A methionine on a loop of the target, a Nudix hydrolase domain-containing protein from Pseudomonadota, nestles among the framework, CDR2 and CDR3 of the starting nanobody.

Target: MATVGVKAMIINDKSEILLVKHTYMSGWHLPGGGVEPGETPKTAIIREIREETGIAVQGEPHLFAIYTHQIMGASDYPMLYIVKDFMSMAKAKLCSEIAKAQWFHVQDLPADITESTQLRIKEYLEGLPPAERW

Starting binder: QVKLEESGGGLVQAGGSLRLSCAASGRTFRIIAMGWFRQTPGKERELVAAIVWRDGITHYADSVKGRFTISRDNAKSTVYLQMNSLKPEDTAVYYCAASLPGLDTGYWGPGTQVTVSS

Predicted structure:
Amino acid sequence: MATVGVKAMIINDKSEILLVKHTYMSGWHLPGGGVEPGETPKTAIIREIREETGIAVQGEPHLFAIYTHQIMGASDYPMLYIVKDFMSMAKAKLCSEIAKAQWFHVQDLPADITESTQLRIKEYLEGLPPAERW
Amino acid sequence: QVKLEESGGGLVQAGGSLRLSCAASGRTFRIIAMGWFRQTPGKERELVAAIVWRDGITHYADSVKGRFTISRDNAKSTVYLQMNSLKPEDTAVYYCAASLPGLDTGYWGPGTQVTVSS
Repeated sequence: MATVGVKAMIINDKSEILLVKHTYMSGWHLPGGGVEPGETPKTAIIREIREETGIAVQGEPHLFAIYTHQIMGASDYPMLYIVKDFMSMAKAKLCSEIAKAQWFHVQDLPADITESTQLRIKEYLEGLPPAERW
Repeated sequence: QVKLEESGGGLVQAGGSLRLSCAASGRTFRIIAMGWFRQTPGKERELVAAIVWRDGITHYADSVKGRFTISRDNAKSTVYLQMNSLKPEDTAVYYCAASLPGLDTGYWGPGTQVTVSS
């Protein structure tokens, strides 16, 4: 059985990327989650961004790449979306899974960022071909 | 969200056995795999055993193969790790983990100490 995941690189006009830290996971990483049955990946990423960060996506998220990710023998296929057009909600709440959401300038990423997140940011910023694996 | 709680850790003499349990609660229908990692001070967590939720396929670290058995109870959303023929080098904090779609590493429990005395 394989599943579909979605991830968002949300970038503002100050060259900052929004990262999240889960309550039960270590490290800063991109917002994201699973695609639910019957849900489109675009609808899933819009929902996950709102739930995890309180941001309302404006316009069309751009699909950057699709990856293979294997954890504990299970296969997931994350789709990475780039989001540059959005609005912060005035009364945003983090879901209980997210301990923090914070903007980081691309040249000042946190030391405890996950390796996969750092690689995806590098790929996008430098115009590199996307990796095949997350 | 998914919450994981381990139990069954403790002190045991070399050659002995322990059974760890991990109960998952919350939105467990989205779990695609569960397993056990262990960590000793100064080292990274290493995978010990995992079970793919829907088809029951199991994976084991070479260091525990033949001694440890992972199993599950679908109705209780619970996984078990039967640890036989324990060695002092099995001493570690054992963490339950659950993999869900779109997450880098998955959810973790708080861990349970297993200590194997010589």

That methionine is target M72; nearby, the binder's CDR3 reaches target K7 and D76. Numbering runs sequentially along each chain, not by an antibody scheme. All structures and binding outcomes here are computer predictions, not measurements. Each variant makes swaps in the incumbent, the best binder so far.

## Variant 1

What does S99A do in CDR3?

Prediction: Predicted affinity rises, making this the incumbent. Alanine rests against target I71 as serine did, and shedding the hydroxyl may suit that nonpolar neighbor.

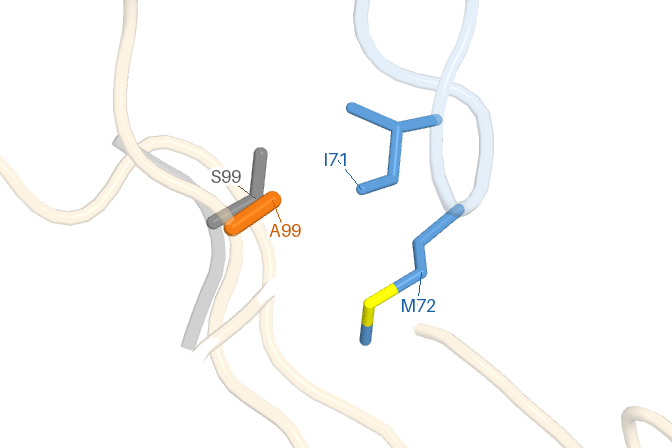
S99A near target I71 and M72, with the old side chain gray, the new one orange and target residues blue. Only one of the repeated predictions is pictured each time, with dashes for its possible hydrogen bonds; the text follows the consensus of the predictions, so the two can differ.

## Variant 2

How do R30N, G102F, D104W and G106W fare together?

Prediction: Predicted affinity falls sharply, and no reliable complex emerges. In the incumbent, binder G102 hydrogen-bonds through its backbone to target K7 and D76, while binder D104 forms a salt bridge with that lysine. Bulky rings probably crowd this polar region, though no single swap can be blamed.

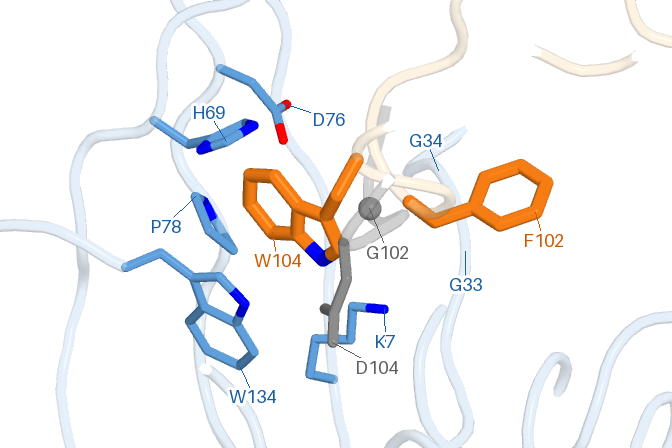
D104W and G102F near target K7, D76 and W134.

## Variant 3

What follows from G35V in CDR1?

Prediction: Modelled affinity falls steeply. The glycine only grazes target M72, yet with valine the binder cannot be placed confidently. There may be no room for a side chain.

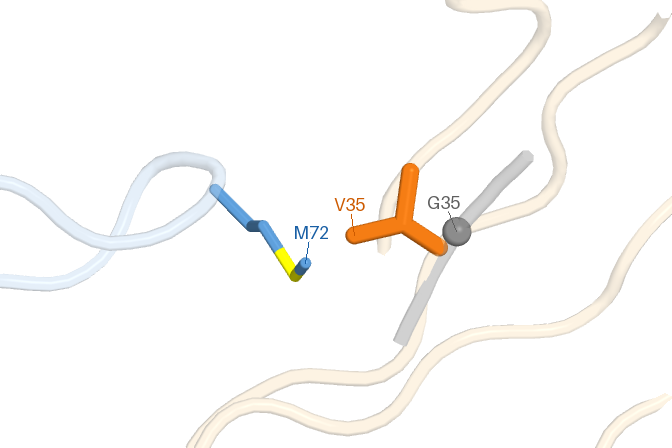
G35V beside target M72.

## Variant 4

What happens with R30Y, R54V, P101H and T105M?

Prediction: Computed affinity falls a long way. The tyrosine adds hydrogen bonds to target E36, R47 and E48, and the histidine to target V4 and D76. However, proline's backbone bond to target G34 disappears, and binder D104 loses its links to target K7 and H69. The new bonds apparently cannot offset a disturbed CDR3.

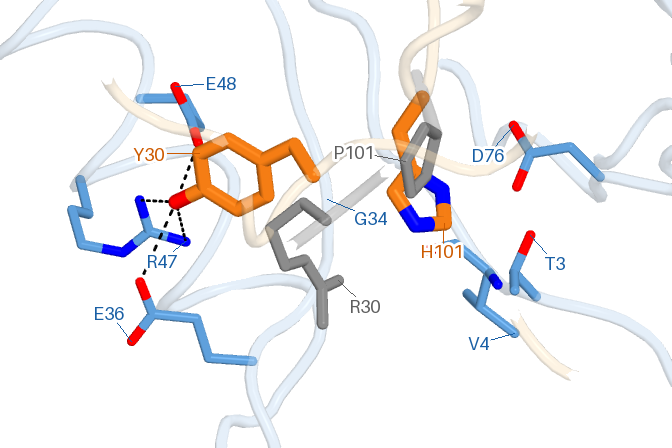
P101H and R30Y near target V4, G34, E36 and D76.

## Variant 5

How does G102L fare alone?

Prediction: There is a large fall in predicted affinity, with no dependable binding geometry. Leucine probably cannot fit where glycine brings the backbone close to target K7 and D76.

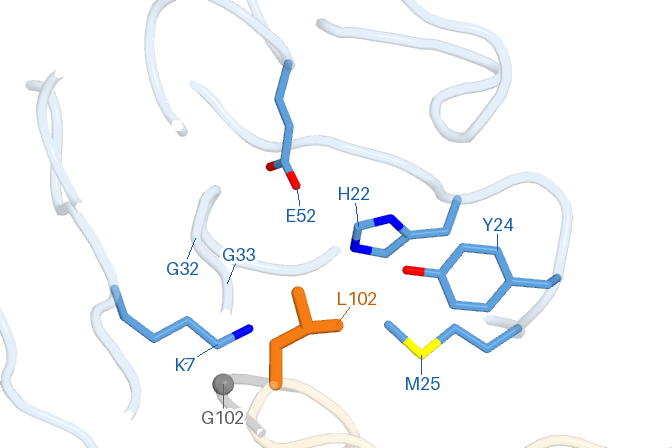
G102L near target K7, H22 and G33.

## Variant 6

What comes of pairing R27P in CDR1 with V52I in CDR2?

Prediction: Expected affinity falls. Isoleucine keeps valine's contact with target G73 and adds A74, but proline removes arginine's salt bridge to target E97. The lost charge pair may outweigh the extra packing.

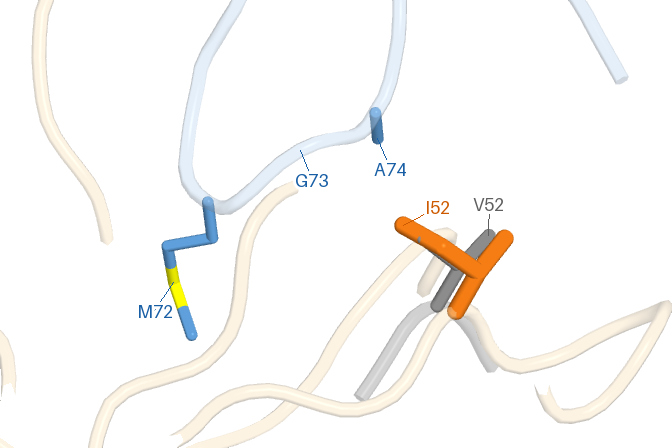
V52I beside target M72, G73 and A74.

## Variant 7

Where do A50I and G102T lead?

Prediction: Predicted affinity falls heavily, leaving the binder's placement uncertain. Binder A50 lay against target M72, and the glycine bonded to target K7 and D76. Either branched replacement could be too bulky.

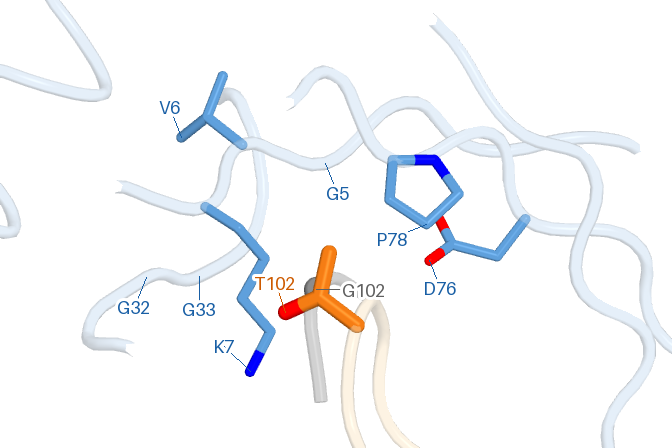
G102T near target K7, G33 and D76.

## Variant 8

What is the effect of R30G in CDR1?

Prediction: Modelled affinity holds about level, and the incumbent stays. Arginine only brushed target G34 and E36, so glycine's lack of a lasting contact seems to cost little.

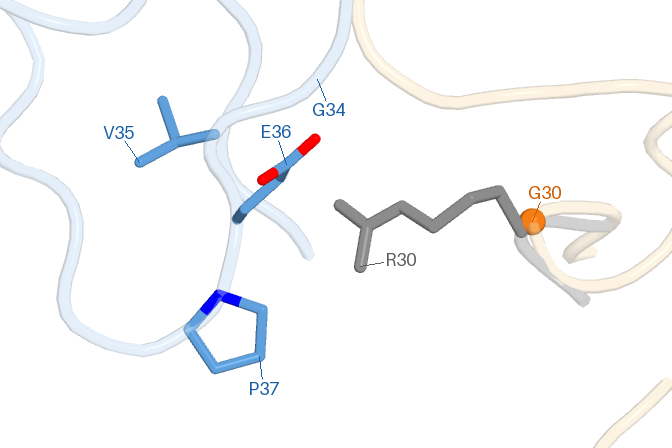
R30G near target G34 and E36.

## Variant 9

How does the binder respond to I32W and Y107S?

Prediction: Its computed affinity falls sharply, and no trustworthy arrangement is found. Isoleucine had leaned on target A74, and tyrosine on target Y24 and M25. Crowding at the first site or lost aromatic packing at the second could be responsible.

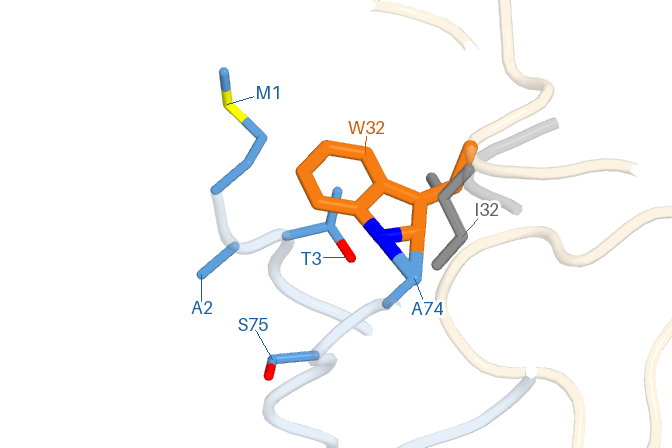
I32W near target T3, A74 and S75.

## Variant 10

What does G35F bring?

Prediction: A steep fall in predicted affinity follows, again without a reliable complex. Both valine and phenylalanine now suggest that space is scarce at this position beside target M72.

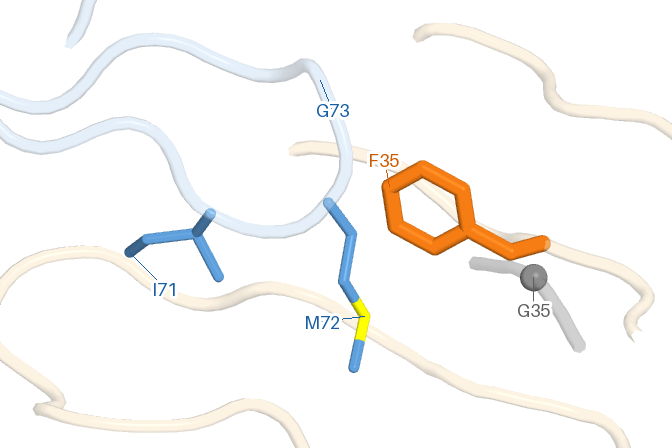
G35F beside target I71, M72 and G73.

## Variant 11

What results from R30K, D104Q, T105S and Y107T?

Prediction: Expected affinity falls far below the incumbent's. Glutamine gives up aspartate's salt bridge to target K7 and hydrogen bonds to target T114, T117 and W134. Binder T107 still meets target Y24 but no longer M25. Either change may contribute.

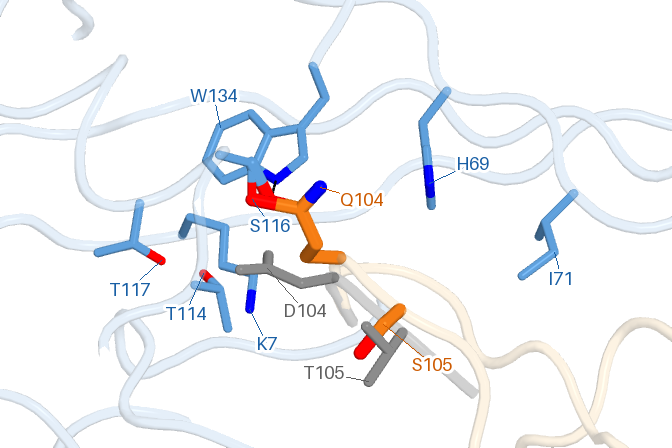
D104Q and T105S near target K7, I71 and W134.

## Variant 12

How do G102S and G106L play out?

Prediction: Predicted affinity falls. Serine keeps the backbone bonds to target K7 and D76, and leucine reaches target M72. Yet binder P101 and D104 lose their backbone bonds to target G34 and H69, respectively, suggesting that the loop shifts.

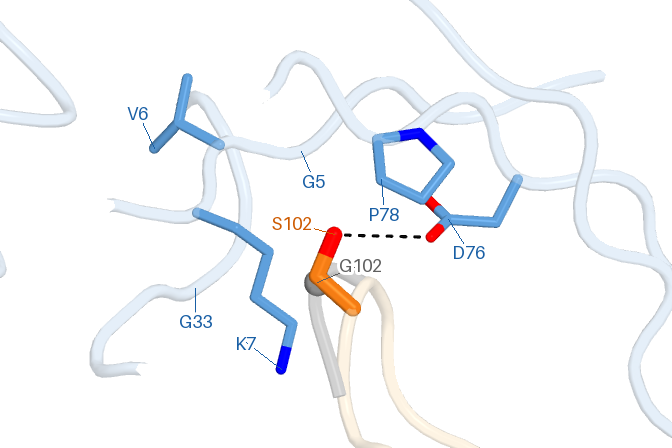
G102S near target K7, G33 and D76.

## Variant 13

What changes with V52T and L103Q?

Prediction: Modelled affinity rises, and both swaps carry forward. Threonine meets target G73 as valine did. Glutamine retains leucine's contact with target M25 and adds a hydrogen bond to the backbone of target G32. That bond may explain the gain, although the swaps are not separated and binder D104 loses its bond to target H69.

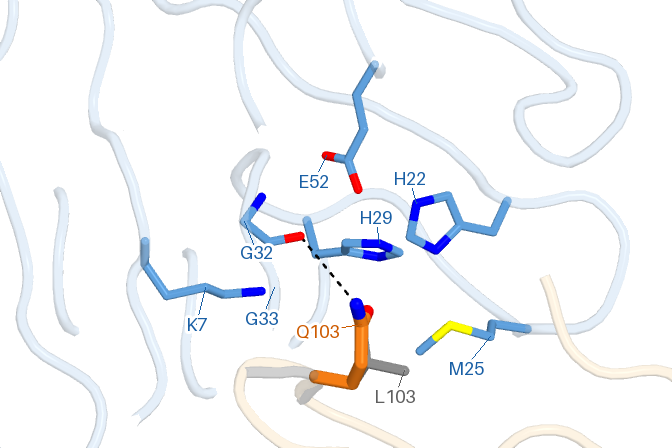
L103Q near target M25 and G32.

## Variant 14

How do R54S and A99Y compare with the incumbent?

Prediction: Computed affinity is about unchanged, so neither is kept. Tyrosine retains contact with target I71 and adds hydrogen bonds to target H69 and D76. Possibly offsetting this, serine barely reaches target M1, where arginine rested, and binder Q103 loses its bond to target G32.

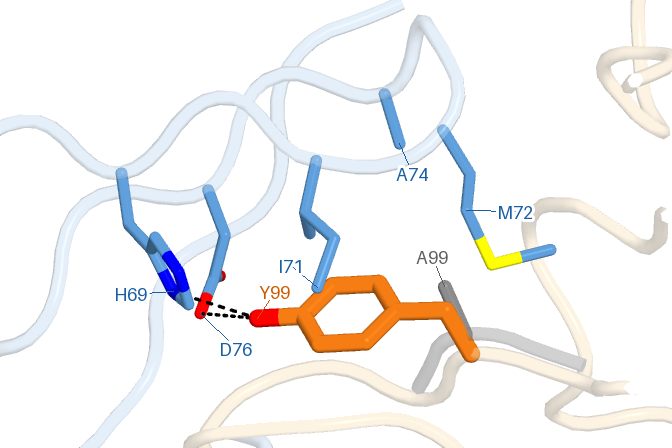
A99Y near target H69, I71 and D76.

## Variant 15

What do A99Y, D104T, T105S and G106L do together?

Prediction: Predicted affinity rises, giving a new incumbent. Tyrosine hydrogen-bonds to target H69 and lies against I71 and A74. Threonine trades the salt bridge for packing against target K7 and P78, keeps contact with W134 and restores the backbone bond to H69. Serine and leucine firm up glancing contacts with target M25 and I71, respectively. Closer overall fit may outweigh the losses, which include binder Q103's bond to target G32.

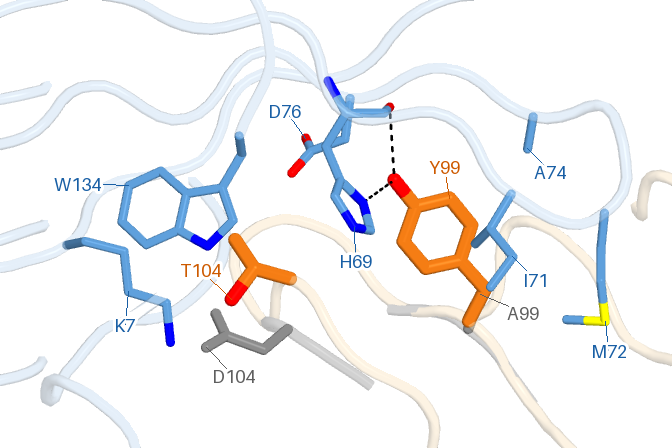
D104T and A99Y near target K7, H69, I71 and W134.

## Variant 16

What difference does Y99N make?

Prediction: Expected affinity falls. Asparagine bonds to the backbone of target I71 but lacks tyrosine's contacts with target H69 and A74. Backbone bonds from binder G102 to target K7 and binder T104 to target H69 also vanish, so the ring may help seat the loop.

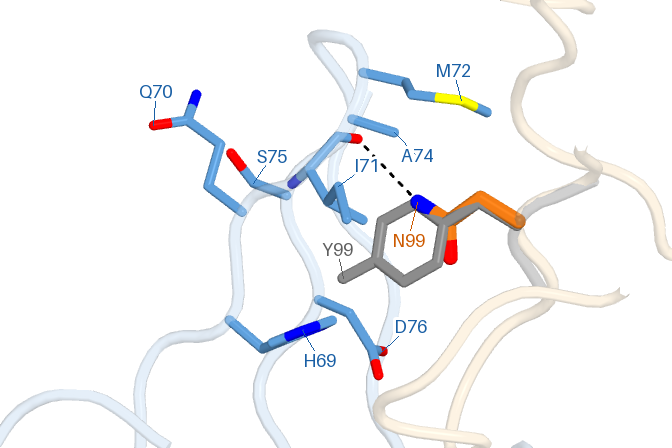
Y99N near target H69, I71 and A74.

## Variant 17

What does R54S do by itself?

Prediction: Predicted affinity scarcely moves, and the incumbent stands. Serine only skims target M1, suggesting that arginine's contact there matters little.

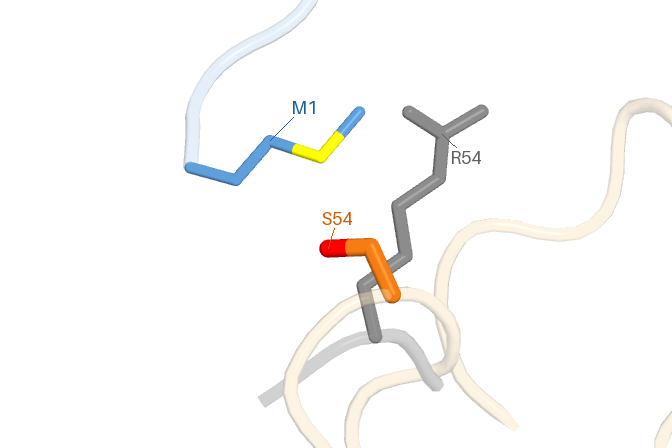
R54S beside target M1.

## The resulting design

Variant 15 is the best overall, with predicted affinity far above the start. It carries V52T, S99Y, L103Q, D104T, T105S and G106L.

Final binder: QVKLEESGGGLVQAGGSLRLSCAASGRTFRIIAMGWFRQTPGKERELVAAITWRDGITHYADSVKGRFTISRDNAKSTVYLQMNSLKPEDTAVYYCAAYLPGQTSLYWGPGTQVTVSS

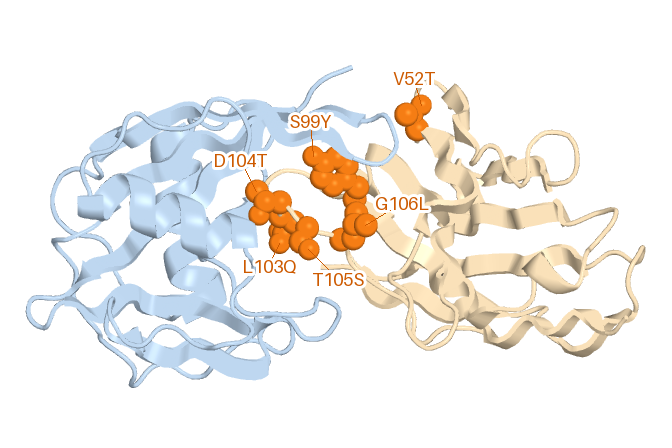
The final complex, with the target pale blue, the binder pale orange and side chains that differ from the start as orange spheres.

## What this target wants

The predictions favor a CDR3 whose backbone hydrogen-bonds to target K7, G34, H69 and D76, with proline at binder position 101 and glycine at 102. In the final loop, tyrosine beats asparagine at 99, probably by spanning target H69, I71 and A74. Polar binder residues T52, Q103, T104 and S105 and nonpolar L106 are supported only in combination, but they show that position 104 need not be charged.

Around target M72, the predictions favor keeping binder G35, with small A50 and aromatic F37 supplying packing. Binder I32, Y107 and positively charged R27 also seem worth retaining, though none is tested alone. Binder positions 30 and 54 tolerate smaller residues. Above all, the predictions favor avoiding added bulk at 35 and 102, and new contacts that come at the expense of CDR3's overall fit.